# Side chains at the interface of a minibinder and RecX

The target was the regulatory protein RecX from Thermotogales, a member of a family known for modulating the recombinase RecA. The site was a largely helical surface, with a hydrophobic centre and charged residues on either side.

Target sequence: MRKRRQSKYELQSNRNNLDSFESHNEWEDEKGYQNSKQLNRSSKKRAKSDPLSVALRFIKFRARSQWEVENRLKKEGFSDEVINQTIEKLKESGFIDDEKFAYLYAYDSLVIHYKGPYRIRYELRQLHVDEYVIEDAIKKVLEEVDVQEIIEKLTKGLDEHKKREKLYRHGFGGDW

Starting sequence of the 79-residue minibinder: MTEQERLLAILVIGARSFAKEDDEELIEMWLAQHAKKAAEKGKEEALKLLREAREEAEREGDEKLVKHIDKEIARVESQ

A model of the two together, with the target as the first chain:
């Protein structure tokens, strides 16, 4: 029986909402009335968080695509020029790496969540990962993982018609 | 500019930013990742990077950052 657990690469960043995670009021630069009243008043605290700090906190919990980090910085109100400079620093340091991200995402999706290549491809496209990077990641994972063992676990006890239907629902298509 | 000179510049920029925010975990992540990146060319390159960053932190009077850098130097030396 498969375990159902939240992938750390799952892209529900808006559901993590800043209040539950990064919003204990000290790191938000939102002009929220409550934060300015409570802890992060400019007259009492130092300058607001800079773009590297915002990005690194975001990456700390799980790997992120480049687009996710860019979008997070846009939501903080940084200019495109500042965002581009920040992204380049993070890429040079190795904190942003869409090739590594796509590989880890694909591996976790297949091994832990039993998602096939069609679903993995769709989800990585929603993360704005380049198509060549997506296909290379899927290829590498399929070469390293015993996909037939996963399929056997997923379809145990099913006749051929039900097996095909379940494989299609999970994103494996009809070719398995 | 060489890739190592660029890496040093980036390390120092981030280290200043995180020191201002007093977030020890981010400082440690940043230092460790840059040391790891420099170590692709050998342990001594990672130590050189950290020692140069330490000199900059000392010039700025950032005693907290100096302590974090010394911790990372010790960690790298112990490997």
């Amino acid at each position: 029986m498969r375990k159902r657990r939240q992938s750390k690469y799952e892209l529900q960043s808006n559901r993590n909402n800043l209040d539950s995670f990064e919003s204990h009021n000290e790191w938000e630069d939102e002009k929220g009335y409550q934060n300015s009243k409570q802890l992060n008043r400019s007259s009492k605290k130092r300058a607001k968080s800079d773009p590297l700090s915002v990005a690194l906190r975001f990456i700390k919990f799980r790997a992120r695509s480049q687009w996710e980090v860019e979008n997070r910085l846009k939501k903080e109100g940084f200019s495109d020029e500042v965002i581009n400079q920040t992204i380049e620093k993070l890429k040079e340091s190795g904190f942003i790496d869409d090739e590594k991200f796509a590989y880890l995402y694909a591996y976790d999706s297949l091994v832990i969540h039993y998602k096939g290549p069609y679903r993995i491809r769709y989800e990585l496209r929603q993360l704005h990962v380049d198509e060549y990077v997506i296909e290379d990641a899927i290829k590498k994972v399929l070469e390293e993982v015993d996909v037939q063992e996963i399929i056997e676990k997923l379809t145990k006890g099913l006749d051929e018609h039900k097996k095909r239907e379940k494989l299609y629902r999970h994103g494996f298509g009809g070719d398995w | 500019m060489t890739e190592q000179e660029r890496l040093l510049a980036i390390l120092v920029i981030g280290a200043r930013s995180f020191a201002k925010e007093d977030d020890e975990e981010l400082i440690e992540m940043w230092l460790a990742q840059h040391a790891k990146k420099a170590a692709e060319k050998g342990k001594e390159e990672a130590l050189k990077l950290l020692r140069e960053a330490r000199e900059e932190a000392e010039r700025e009077g950032d005693e907290k950052l100096v302590k974090h850098i010394d911790k990372e130097i010790a960690r790298v030396e112990s490997q």

All structures and outcomes described here were computed, and none was measured.

In the starting model, binder F18, L26, M29 and W30 covered the patch around target L52, L56 and F95. On one flank, binder E21 and D23 paired with target R57, and binder E25 with target K60. On the other, binder R6, I10 and I13 met target K89 and E92, while binder Q33 and H34 hydrogen-bonded to target S93. Each variant was made from the best design so far, called the template, and compared with it. All edits were in the binder.

## Helix 1 and the central patch

The first variant combined F18→Q with K37→Q and ranked far worse than the template. On binder helix 1, F18 had rested against target L52, S53 and L56, whereas K37 on helix 2 only grazed target E92. The variant could not be placed reliably on the target. Putting a polar amide against the leucines was the likelier cause, though the edits were not separated.

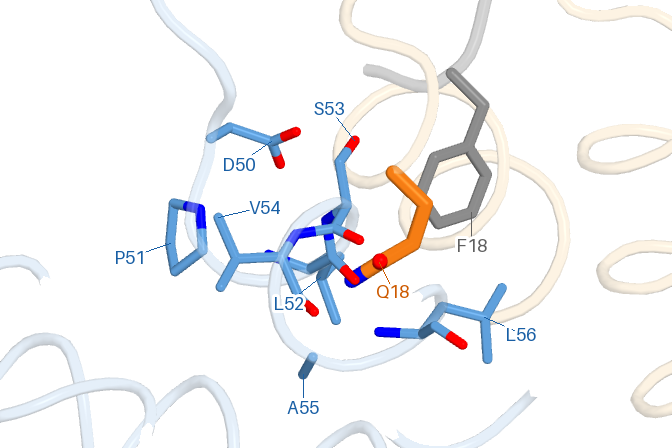
F18→Q overlaid on the template's pose, with the old side chain in gray, the new one in orange, and target residues including L52, S53 and L56 in blue. The close-ups each come from a single predicted structure, whose polar contacts are dashed; the text follows the consensus of the predictions, so the two can differ.

S17→I with E21→N was predicted to be beneficial, and this variant became the template. Binder S17 had hardly reached target D50, and the larger isoleucine packed against it. Binder E21 had bridged to target R57 and hydrogen-bonded to target S49, S53 and the D50 backbone, but it also lay near the negative charge of D50. The asparagine made only a hydrogen bond to D50. Added packing, relief of repulsion or both may have outweighed the lost bonds.

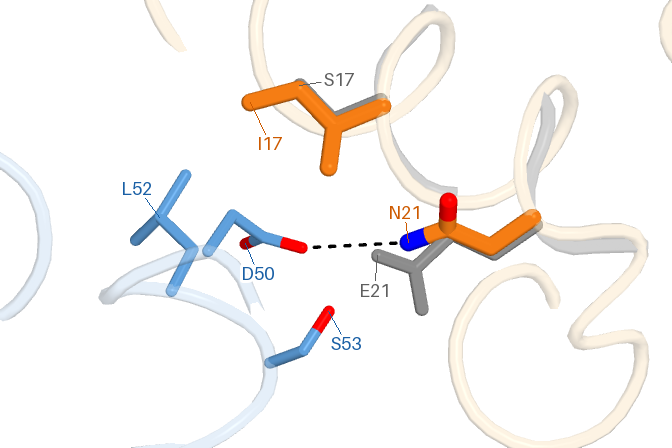
S17→I and E21→N near target D50, L52 and S53, with the old binder overlaid on the new pose.

The variant carrying I10→Q and M29→E scored far below the new template. Binder I10 had lain along target K89 and E92, and binder M29 against target L56, K60 and F95. No dependable pose emerged. Both edits made a hydrophobic contact polar, and a carboxylate beside leucine and phenylalanine would probably be costly to bury.

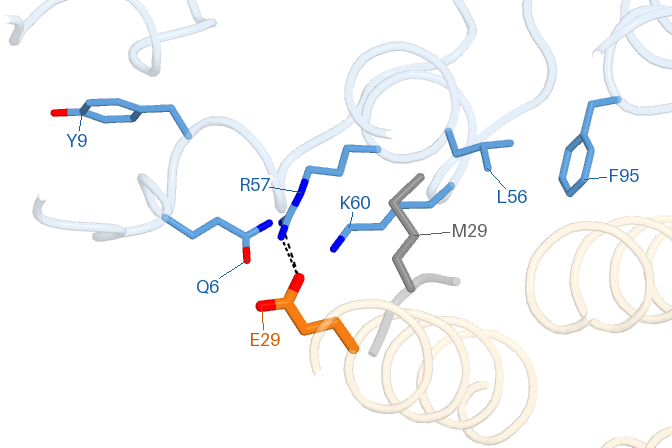
M29→E with target residues including L56, R57, K60 and F95.

Q33→A together with K37→I ranked worse. Binder Q33 had both hydrogen-bonded to the backbone of target S93 and leaned on target F95, and alanine kept only the F95 contact. The pose shifted: binder I37 and W30 now touched target S93, binder M29 left target F95, and binder K36 moved away from the like charge of target K100. The new packing may not have paid for the lost hydrogen bond, but the movement blurred the attribution.

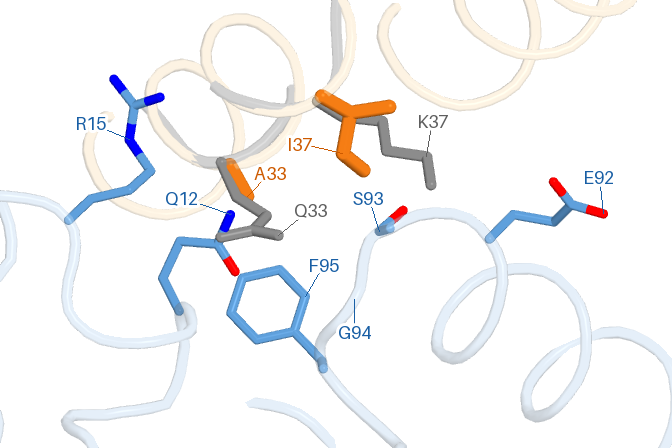
Q33→A and K37→I near target E92, S93, G94 and F95, with the old binder overlaid on the new pose.

With A15→L and N21→E, the binder was predicted to bind more tightly, and both edits were carried forward. The restored glutamate gave up the asparagine's hydrogen bond to target D50 for one to target S53 and a salt bridge with target R57. The pose shifted, and binder I17 reached target L52. The charge pair was a plausible source of the gain. Binder position 15 made no steady target contact before or after, although leucine there could have acted through the binder's own fold.

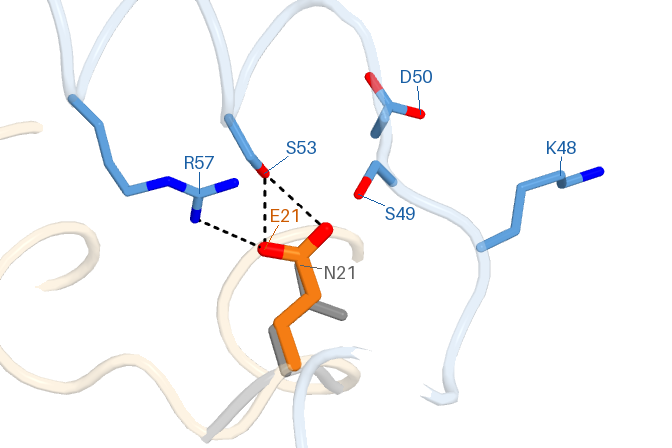
N21→E near target D50, S53 and R57, with the old binder overlaid on the new pose.

## The scaffold and the face of helix 2

Q4→L and I69→T were predicted to be neutral as a pair, and the template stayed as it was. These positions, on binder helices 1 and 4, had no lasting contact with the target in either design, which was consistent with the result.

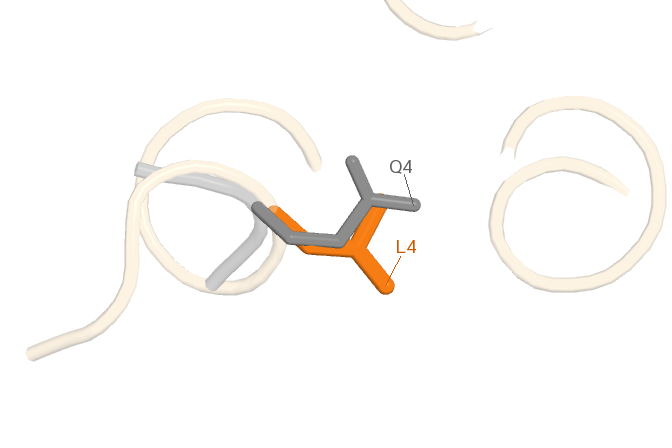
Q4→L with the old binder overlaid on the new pose and no target residue near enough to draw.

Pairing F18→T with Q33→W was predicted to be strongly deleterious. The edits removed the ring that covered target L52, S53 and L56 and the amide that bonded to the target S93 backbone, and the model gave no trustworthy placement. Threonine was probably too small and polar for the first site, and tryptophan may have been too bulky for the second.

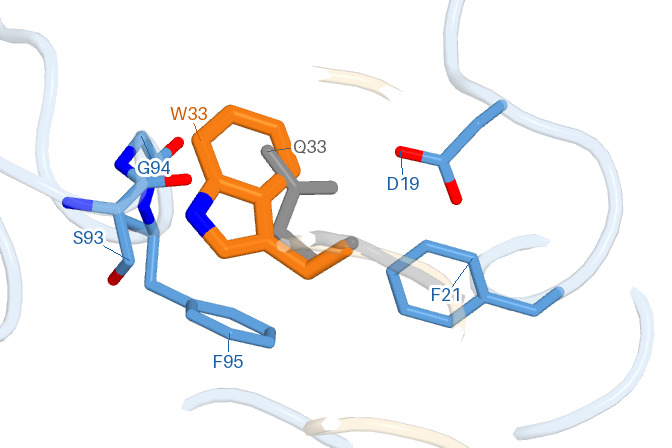
Q33→W overlaid on the template's pose, near target F21, S93, G94 and F95.

E25→N with Q33→Y ranked far worse. In the template, binder E25 formed a salt bridge with target K60, which a neutral asparagine could not reproduce. Tyrosine might have seemed a natural partner for target F95, but it would be unlikely to match glutamine's geometry at the target S93 backbone. Without a reliable pose, neither explanation could be checked.

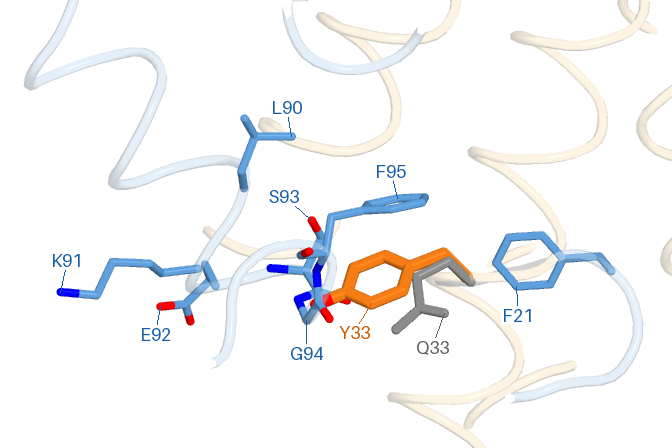
Q33→Y overlaid on the template's pose, with target residues including F21, L90, S93 and F95.

The next variant, L26→M with Q33→I, scored far below the template. Binder L26 had nestled among target S53, L56 and R57, and methionine replaced its compact branch with a longer, more flexible chain. Isoleucine at binder position 33 had no side-chain donor for the target S93 backbone. The binding mode became uncertain, and either edit could have been responsible.

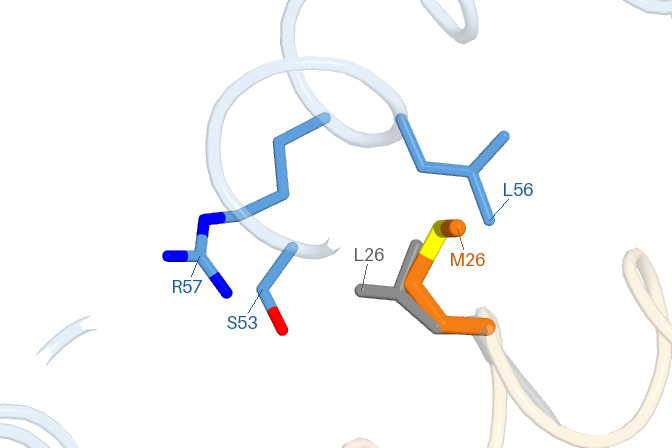
L26→M overlaid on the template's pose, beside target S53, L56 and R57.

When L26→M was combined with E3→T, the binder was predicted to bind much more weakly. Here there was a pose to inspect: binder M26 still touched target L56 and R57 but had lost target S53, while binder K37 gained contact with target S93. Binder position 3 had no steady contact in either form. This suggested that leucine's shape mattered as well as its hydrophobicity, although the contact changes were modest for so large a drop, and an indirect effect of E3→T remained possible.

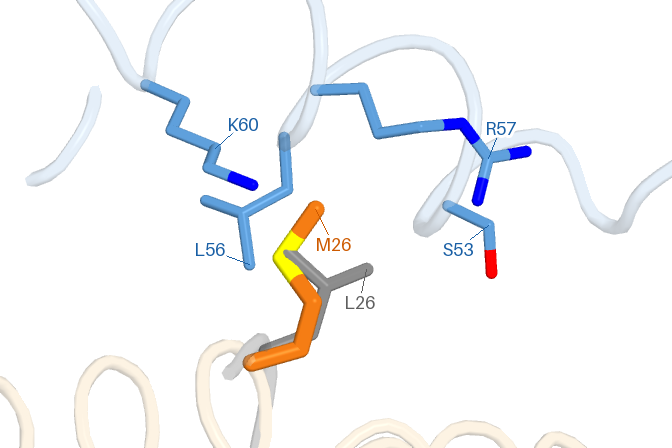
L26→M among target S53, L56, R57 and K60.

E25→Y plus Q33→F was predicted to be very harmful. Aromatic rings replaced the binder's acidic partner for target K60 and its hydrogen-bond donor to target S93, and no convincing complex formed. Extra hydrophobic surface apparently could not stand in for these polar interactions.

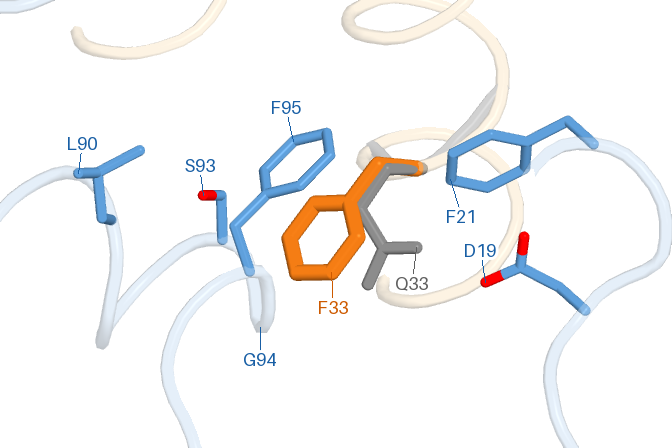
Q33→F overlaid on the template's pose, near target F21, L90, S93 and F95.

## The charged flanks and the core between them

I10→L with E25→K ranked far worse than the template. The first edit kept a hydrophobic residue beside target K89 and E92 but moved its branch point. The second put a positive charge where an acid had paired with target K60. Repulsion was the more obvious suspect, but the pose was unresolved and a shape preference at binder position 10 could not be excluded.

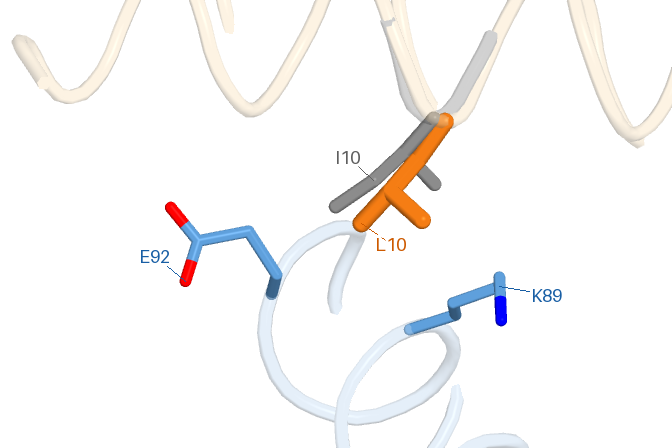
I10→L overlaid on the template's pose, beside target K89 and E92.

Together, F18→G and H34→R were predicted to be strongly deleterious. Glycine left no side chain to cover target L52, S53 and L56, and it also tends to destabilize helices. Arginine replaced a compact ring that had rested on target S93 with a long, charged chain. The variant had no well-defined placement, as with the earlier replacements of binder F18.

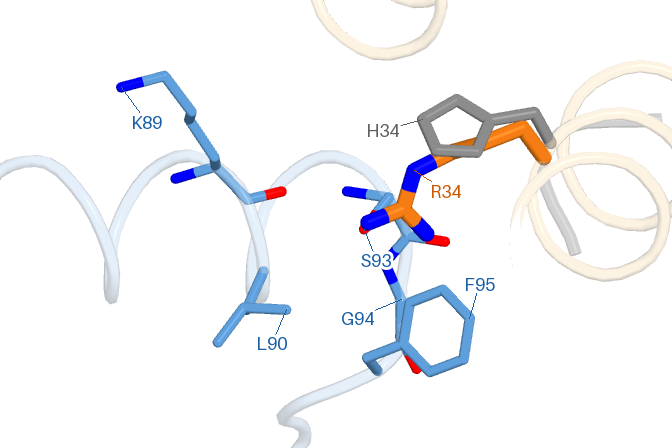
H34→R overlaid on the template's pose, near target K89, L90, S93 and F95.

The variant with I13→E and A74→E scored above the template and replaced it. Binder I13 had simply packed against target K89, and glutamate kept that packing while adding a salt bridge. Lysine offers a hydrocarbon stem and a charged tip, and engaging both was the likeliest reason for the gain. Elsewhere, binder K37 settled onto target S93 and binder I17 lost target L52. Position 74, on binder helix 4, made no steady target contact, and its contribution was not isolated.

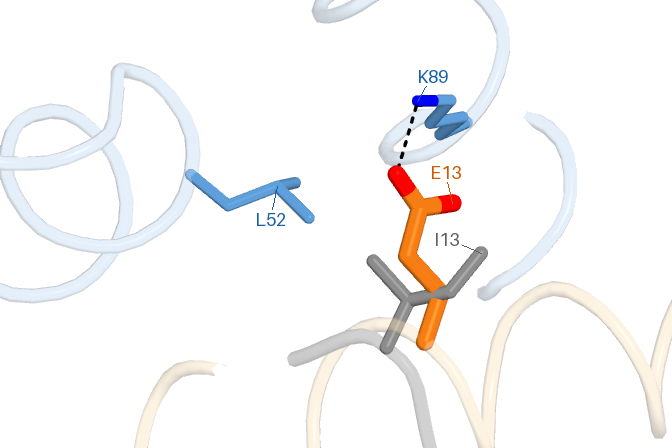
I13→E with target L52 and K89.

M29→V with K37→E ranked about level with the template and was not kept. Binder M29 had touched target K60 in this template, whereas valine contacted target L56 and F95. Binder E37 only brushed target S93 and G94, giving up the lysine's packing on S93. Binder L7, I17 and L26 picked up contacts with target E92, L52 and K60, respectively, so gains and losses may have cancelled.

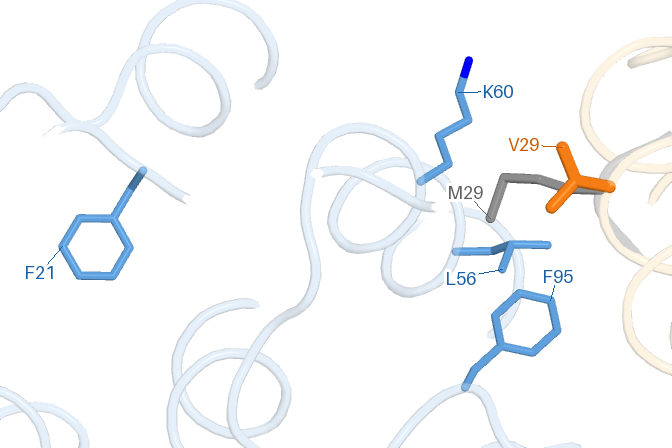
M29→V among target F21, L56, K60 and F95.

A binder carrying F18→N and E21→D was predicted to bind far more weakly. Asparagine put a small polar group where the ring had covered target L52 and L56. Aspartate kept the charge at binder position 21 but shortened its reach toward target S53 and R57. No reliable pose was obtained, and since every earlier variant lacking F18 had also fallen sharply, this said little about aspartate itself.

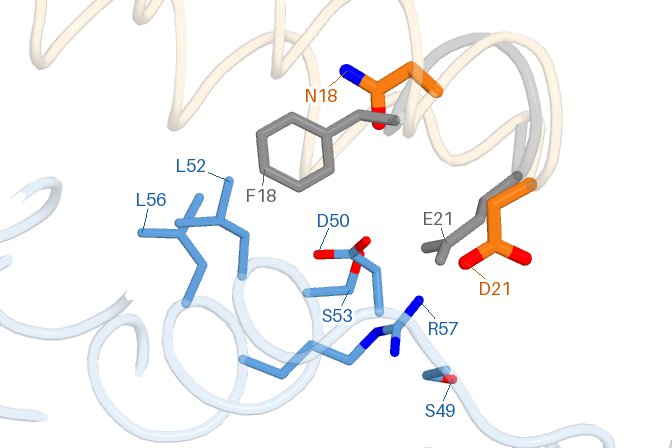
F18→N and E21→D overlaid on the template's pose, near target D50, L52, S53, L56 and R57.

R16→K and H34→L were predicted to be harmless together, though no improvement, so the template was retained. Binder position 16 had no steady target contact with either residue. Leucine at binder position 34 kept the packing against target S93 but lost histidine's hydrogen bond, which therefore seemed dispensable here. Nearby, binder W30 traded target L90 for S93, and binder I10 and K37 lost their contacts with target K89 and S93, respectively.

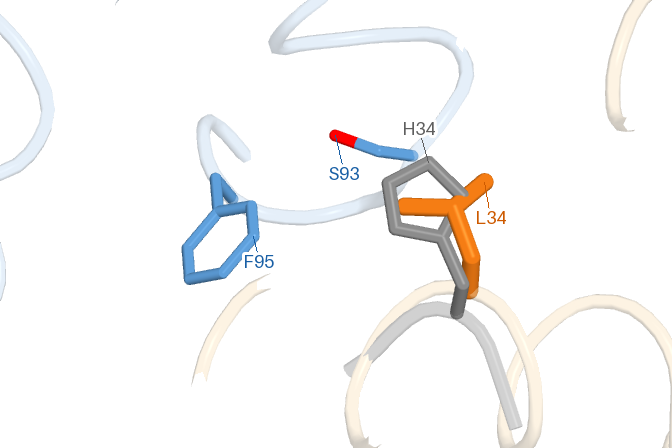
H34→L beside target S93 and F95.

F18→N combined with L26→A scored far below the template. These binder residues had converged on target S53 and L56 from neighbouring helices, with F18 extending to target L52 and L26 to target R57. Shrinking both probably hollowed out the centre of the interface, and the binder could no longer be positioned with confidence.

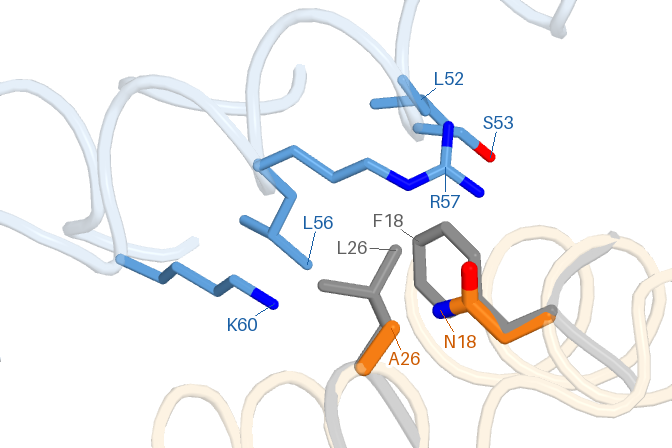
F18→N and L26→A overlaid on the template's pose, with target L52, S53, L56, R57 and K60.

## The whole interface

The best design was the template that emerged from I13→E and A74→E. It also carried A15→L and S17→I, with position 21 back at its original glutamate. It ranked far better than the start, and its interface was predicted with confidence.

Final sequence: MTEQERLLAILVEGLRIFAKEDDEELIEMWLAQHAKKAAEKGKEEALKLLREAREEAEREGDEKLVKHIDKEIERVESQ

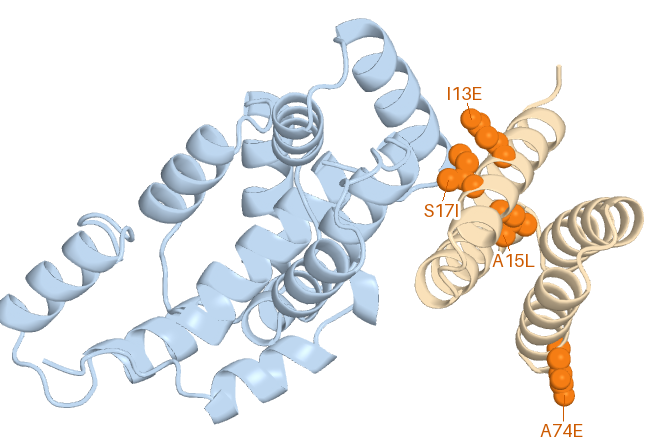
The final complex, with the target in pale blue, the binder in pale orange and the side chains that differ from the start as orange spheres.

The predictions favored a closely fitted hydrophobic centre, with binder F18 and L26 over target L52, S53 and L56. Binder W30, which was never edited, extended this core to target L90 and F95. Beside it they favored glutamine at binder position 33, which could both pack against target G94 and F95 and bond to the target S93 backbone. Every variant that replaced F18, L26 or Q33 ranked lower, although edits always came in pairs, so the preferences at single positions remained inferences.

Around that centre, the favored design matched the target's charges. Binder E13 faced target K89, binder E21 and D23 faced target R57, binder E25 faced target K60, and binder R6 faced target E92. Isoleucines at binder positions 10 and 17 supplied packing at the edges. There was some latitude on binder helix 2, where valine at 29 with glutamate at 37, or leucine at 34, left the ranking about the same.

In the binder, the predictions argued against small or polar residues at 18, methionine or alanine at 26, aromatic or aliphatic replacements at 33, and removal or reversal of the charge at 25. Making positions 10 and 29 polar together was also strongly disfavored.